Target, the bacterial protein PZ12b: MKLNLKKSFQKDFDKLLLNGFDDSVLKEVILTLRKKEPLPPPFKDHALKGVWKPYRECHIKPDVLLVYRVKDNVLTLVRLGSHSELF

Starting antibody Fv: VH: EVQLVESGGGLVQPGGSLRLSCAASGFTFSLYSMNWVRQAPGKGLEWVGEILNYLGDGTTHYAESVKGRFTISRDDSKNSLYLQMNSLKTEDTAVYYCARLLGPGLLVRGKIVYYAPWGQGTTVTVSS VL: DIVMTQTPLSLSVTPGQPASISCKSSQSLVDLSGLTHLNWVLQKPGQSPQRLIYEDSNRDSGVPDRFSGSGSGTDFTLKISRVEAEDVGVYYCMQDLDLETFGQGTKLEIK

The site centres on a target helix bearing charged K7, K11, D14 and K15 and hydrophobic F9, F13, L17 and L18. Nearby lie target L5 and R79 in strands, and W52 and Y55 in a loop. Antibody residues are labelled heavy or light and numbered sequentially along each chain. All structures and effects on binding are computed predictions, not measurements. Each design is built on and compared with the template, the best variant so far.

Light D96Y replaces a CDR-L3 aspartate that forms a salt bridge with target K11. The design ranks worse. No reliable binding pose emerges, but the lost charge pair is a plausible cause.

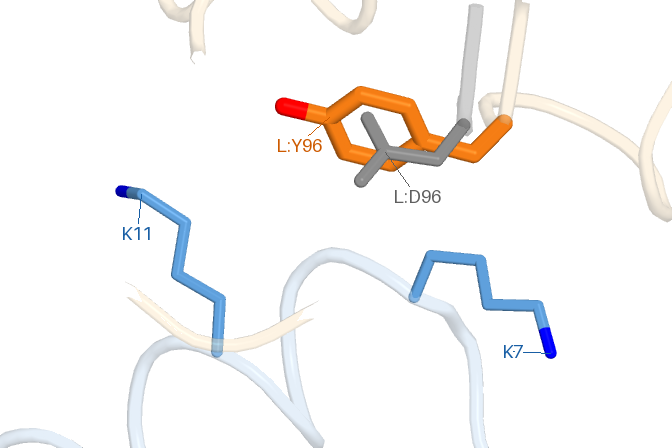
Light D96Y near target K7 and K11, with the old side chain gray, the new one orange and target residues blue. Each close-up shows one of several predicted models, with close polar atoms joined by dashes; a bond that most other predictions lack is treated as absent in the text.

Light H37Y changes a CDR-L1 histidine that lies against target K7, S8 and K11 and hydrogen-bonds to K11. The ranking hardly moves, so the template stands. Tyrosine keeps the packing without the hydrogen bond, suggesting that this bond is dispensable.

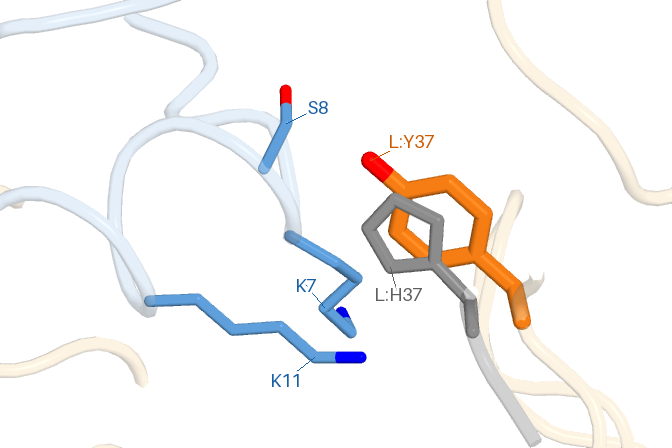
Light H37Y with target K7, S8 and K11.

Heavy L52K and Y54F come together in CDR-H2, where the leucine touches target L5 and the tyrosine rests on target F13 and K27 and hydrogen-bonds to D23. The modelled interface deteriorates. The pose is too uncertain to read; a charge beside a hydrophobic residue, the missing hydroxyl or both could be responsible.

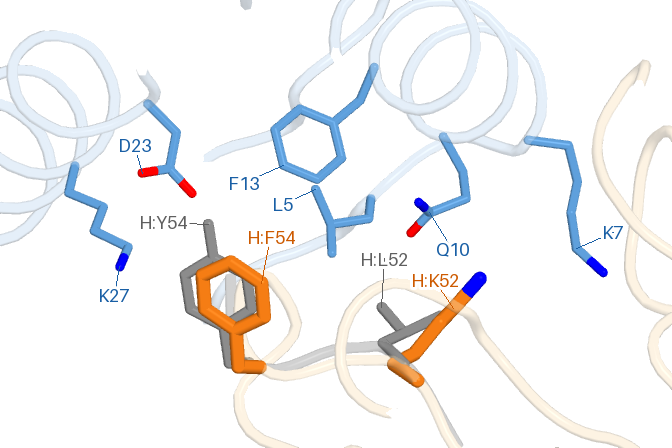
Heavy L52K and Y54F with target L5, F13, D23 and K27.

Light S33Q lengthens a CDR-L1 serine that hydrogen-bonds to target R79 and the backbone of target L86. This design scores below the template. It has no dependable pose, though glutamine may be too long to make the serine's close-range bonds.

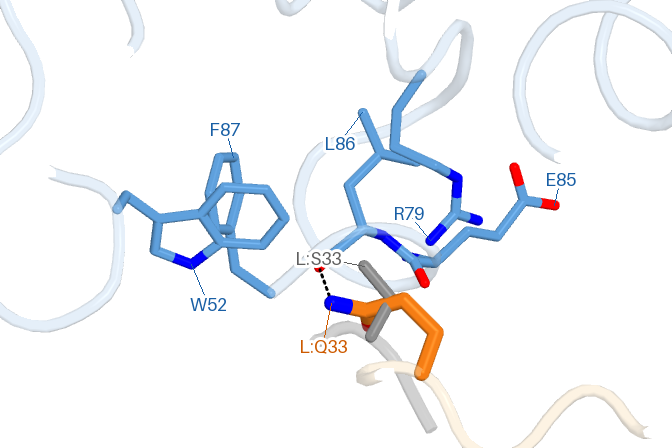
Light S33Q among target W52, R79 and L86.

Heavy L107R alters a CDR-H3 leucine resting against target L18. The modelled interface improves, and this design becomes the template. Arginine hydrogen-bonds to the backbone of target L18, so a long donor probably suits the exposed carbonyls near the helix end.

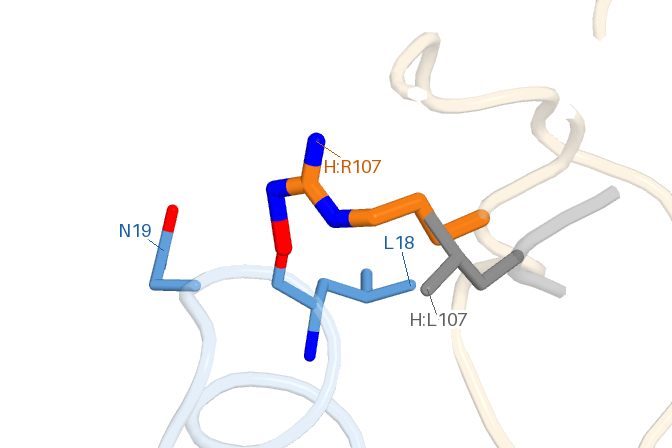
Heavy L107R beside target L18 and N19.

Heavy G105A and light L97I change residues that only graze target L18 and K7, respectively. The design scores level with the template, and neither edit is kept. Both positions remain marginal. Elsewhere, light L32 gains packing with target Y55, while heavy Y54 and light H37 lose theirs with target K27 and K7.

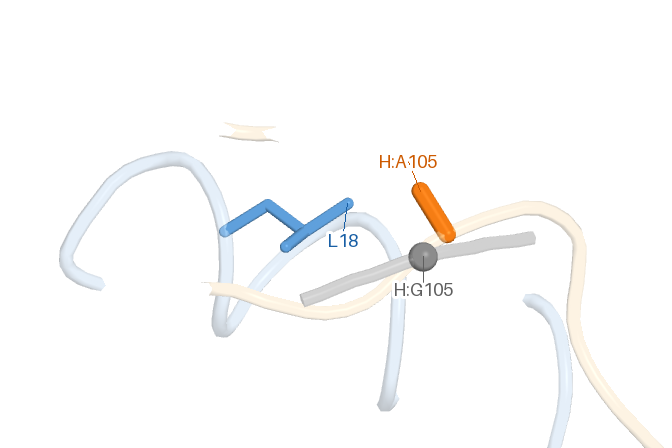
Heavy G105A near target L18.

Heavy Y32I removes a CDR-H1 ring that lies against target D14. The ranking is essentially unchanged, and the tyrosine stays. Isoleucine scarcely reaches D14, and target K15 loses its packing with heavy P104 and its salt bridge with light E55. These contacts may matter little, although light L32 again picks up target Y55.

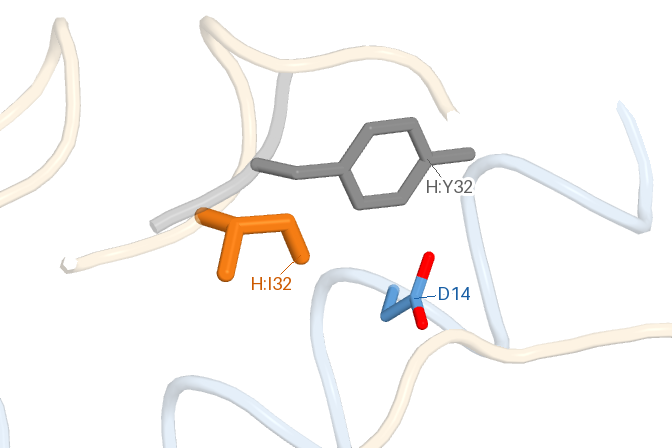
Heavy Y32I beside target D14.

Heavy L31Y replaces a CDR-H1 leucine in contact with target L17. The design ranks better and is the new template. Tyrosine still covers L17, perhaps more fully with its broad ring. Light L32 also gains target Y55, but that contact has appeared before without benefit.

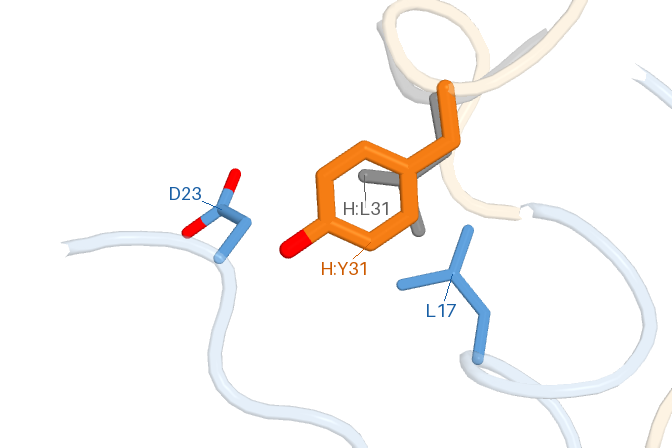
Heavy L31Y with target L17 and D23.

Heavy L55S and L102I change two leucines, the first against target F9 and F13, the second against target K7 and Q10. The design scores far below the template. Serine only brushes target L3, L5, F13 and I30, whereas isoleucine keeps its neighbours and adds target K11. Heavy R107 also loses packing with target L18. Uncovering the hydrophobic patch seems the likelier cause, but neither edit is tested alone.

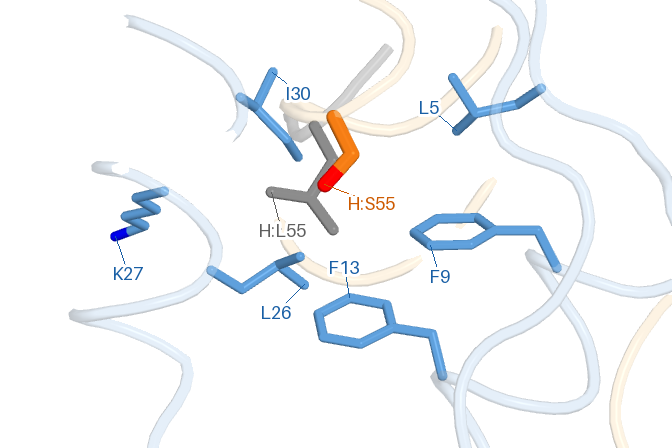
Heavy L55S among target L5, F9, F13 and I30.

Heavy L106A and light L35N replace leucines in glancing contact with target L18 and K11, respectively. The pair scores above the template, and both are carried forward. Alanine still skims L18, and asparagine just reaches target R79. Around them, heavy R107 gains a hydrogen bond to target N19, heavy L102 meets target K11, and light S33 settles against target L86. The loops may fit more closely, though the gain cannot be assigned to either edit.

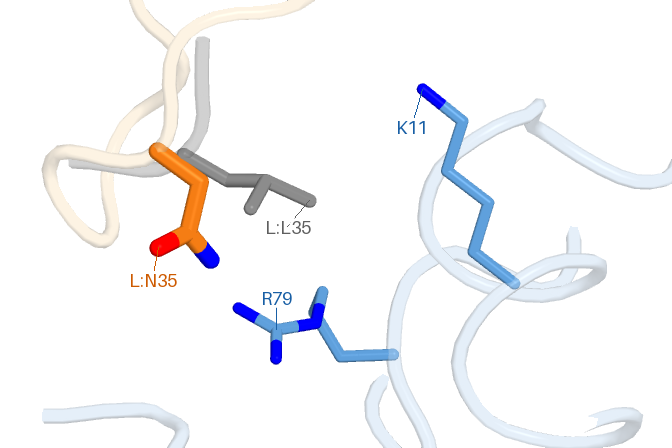
Light L35N with target K11 and R79.

Heavy E50L exchanges a CDR-H2 glutamate that forms a salt bridge with target K7. The modelled interface deteriorates sharply. Leucine hardly reaches the lysine and cannot balance its charge, which probably explains the loss.

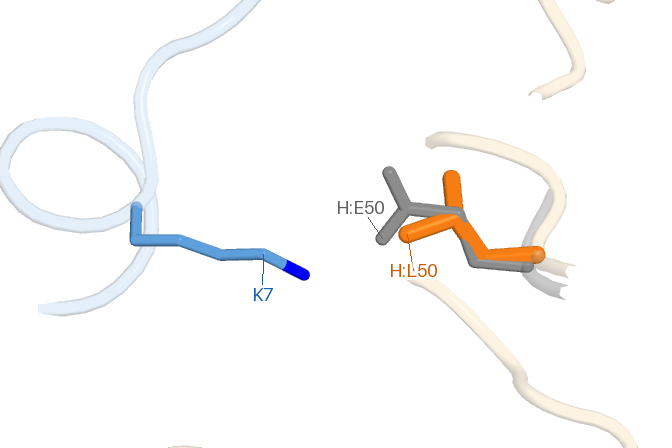
Heavy E50L beside target K7.

Heavy T59F enlarges a CDR-H2 threonine that makes slight contact with target L3. The design ranks about the same and is not kept. Phenylalanine lies against target K2 and L3, and light L32 gains target V51, while heavy P104 loses target K15. Extra packing at this edge apparently brings no net benefit.

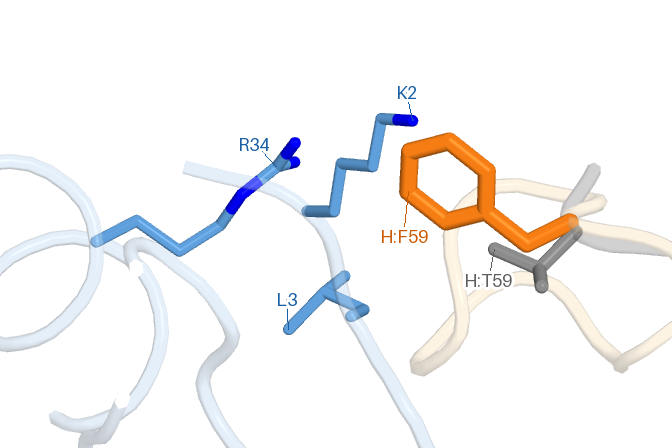
Heavy T59F with target K2, L3 and R34.

Heavy P104L replaces a CDR-H3 proline touching target D14, K15 and L18. The modelled interface holds steady, and the template keeps its proline. Leucine retains K15 and L18 and hydrogen-bonds to D14 through its backbone, which now has the amide hydrogen that proline lacks. Heavy Y32 also bonds to target D14. Greater loop flexibility might offset these gains.

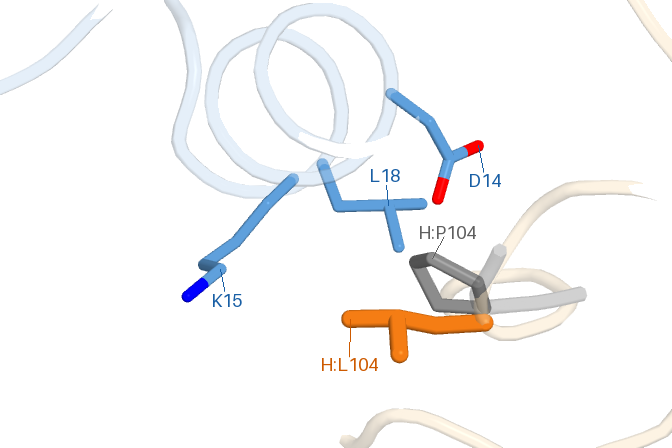
Heavy P104L with target D14, K15 and L18.

Light E55F changes a CDR-L2 glutamate that, in this template, only grazes target K11. The score is much the same, so the edit is dropped. Phenylalanine leans on K11, suggesting that this position accepts either an acid or a ring.

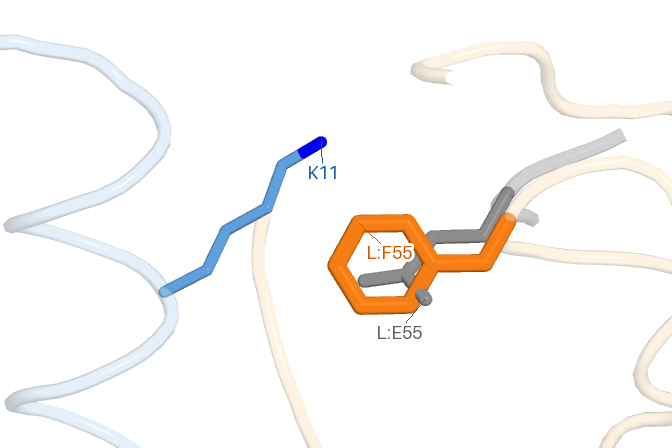
Light E55F beside target K11.

Heavy Y31W and light D96W replace the tyrosine on target L17 and the aspartate paired with target K11. Together they rank worse than the template. Heavy W31 keeps L17, and light W96 lies against target K7 and K11 without a salt bridge. Light E55 now pairs with K11, but heavy L102 loses target Q10 and K11, and heavy Y54 loses target K27. The result with light D96Y points to the missing aspartate, although heavy W31 may contribute.

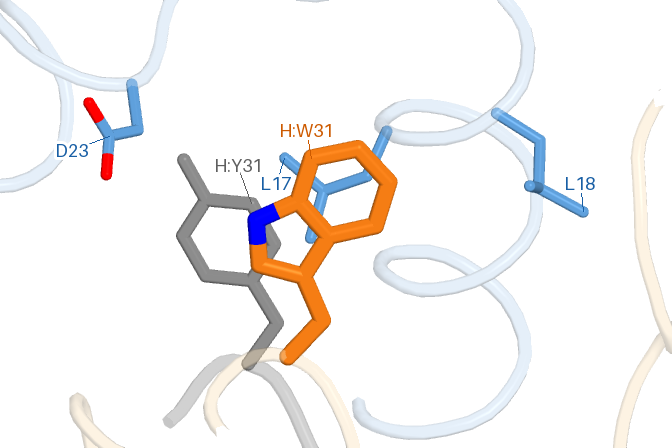
Heavy Y31W with target L17, L18 and D23.

The best design carries heavy L31Y, L106A and L107R with light L35N. It ranks far better than the start, and its interface is predicted with confidence.

Final antibody Fv: VH: EVQLVESGGGLVQPGGSLRLSCAASGFTFSYYSMNWVRQAPGKGLEWVGEILNYLGDGTTHYAESVKGRFTISRDDSKNSLYLQMNSLKTEDTAVYYCARLLGPGARVRGKIVYYAPWGQGTTVTVSS VL: DIVMTQTPLSLSVTPGQPASISCKSSQSLVDLSGNTHLNWVLQKPGQSPQRLIYEDSNRDSGVPDRFSGSGSGTDFTLKISRVEAEDVGVYYCMQDLDLETFGQGTKLEIK

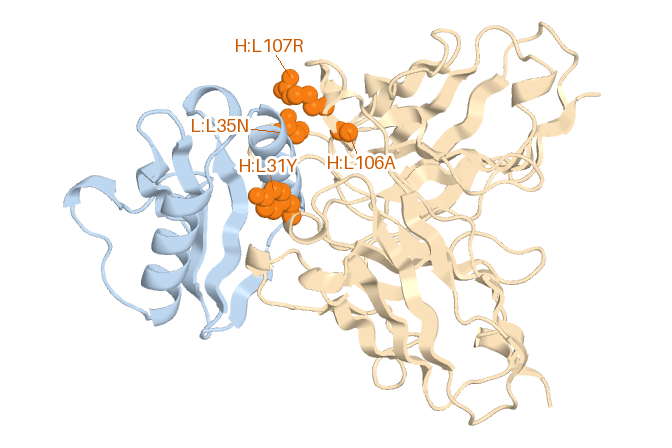
The final complex, with the target pale blue, the antibody pale orange and side chains that differ from the start as orange spheres.

The predictions favor acidic partners for the lysines of the target helix: heavy E50 for target K7 and light D96 for target K11. They also favor a small hydrogen-bonding residue, light S33, beside target R79 and L86. Further along the helix, tyrosine is preferred to leucine at heavy 31, over target L17, and arginine to leucine at heavy 107, by target L18 and N19. Paired edits give less direct support for hydrophobic heavy L52 and L55 over target L5, F9 and F13, for heavy Y54 by target D23, and for heavy A106 together with light N35.

The edits to avoid are those that trade heavy E50 or light D96 for hydrophobic or aromatic residues, lengthen light S33 or, probably, make the CDR-H2 leucines at heavy 52 and 55 polar. Added contacts at heavy 59, heavy 104 and light 55 are tolerated but bring no clear gain in predicted binding.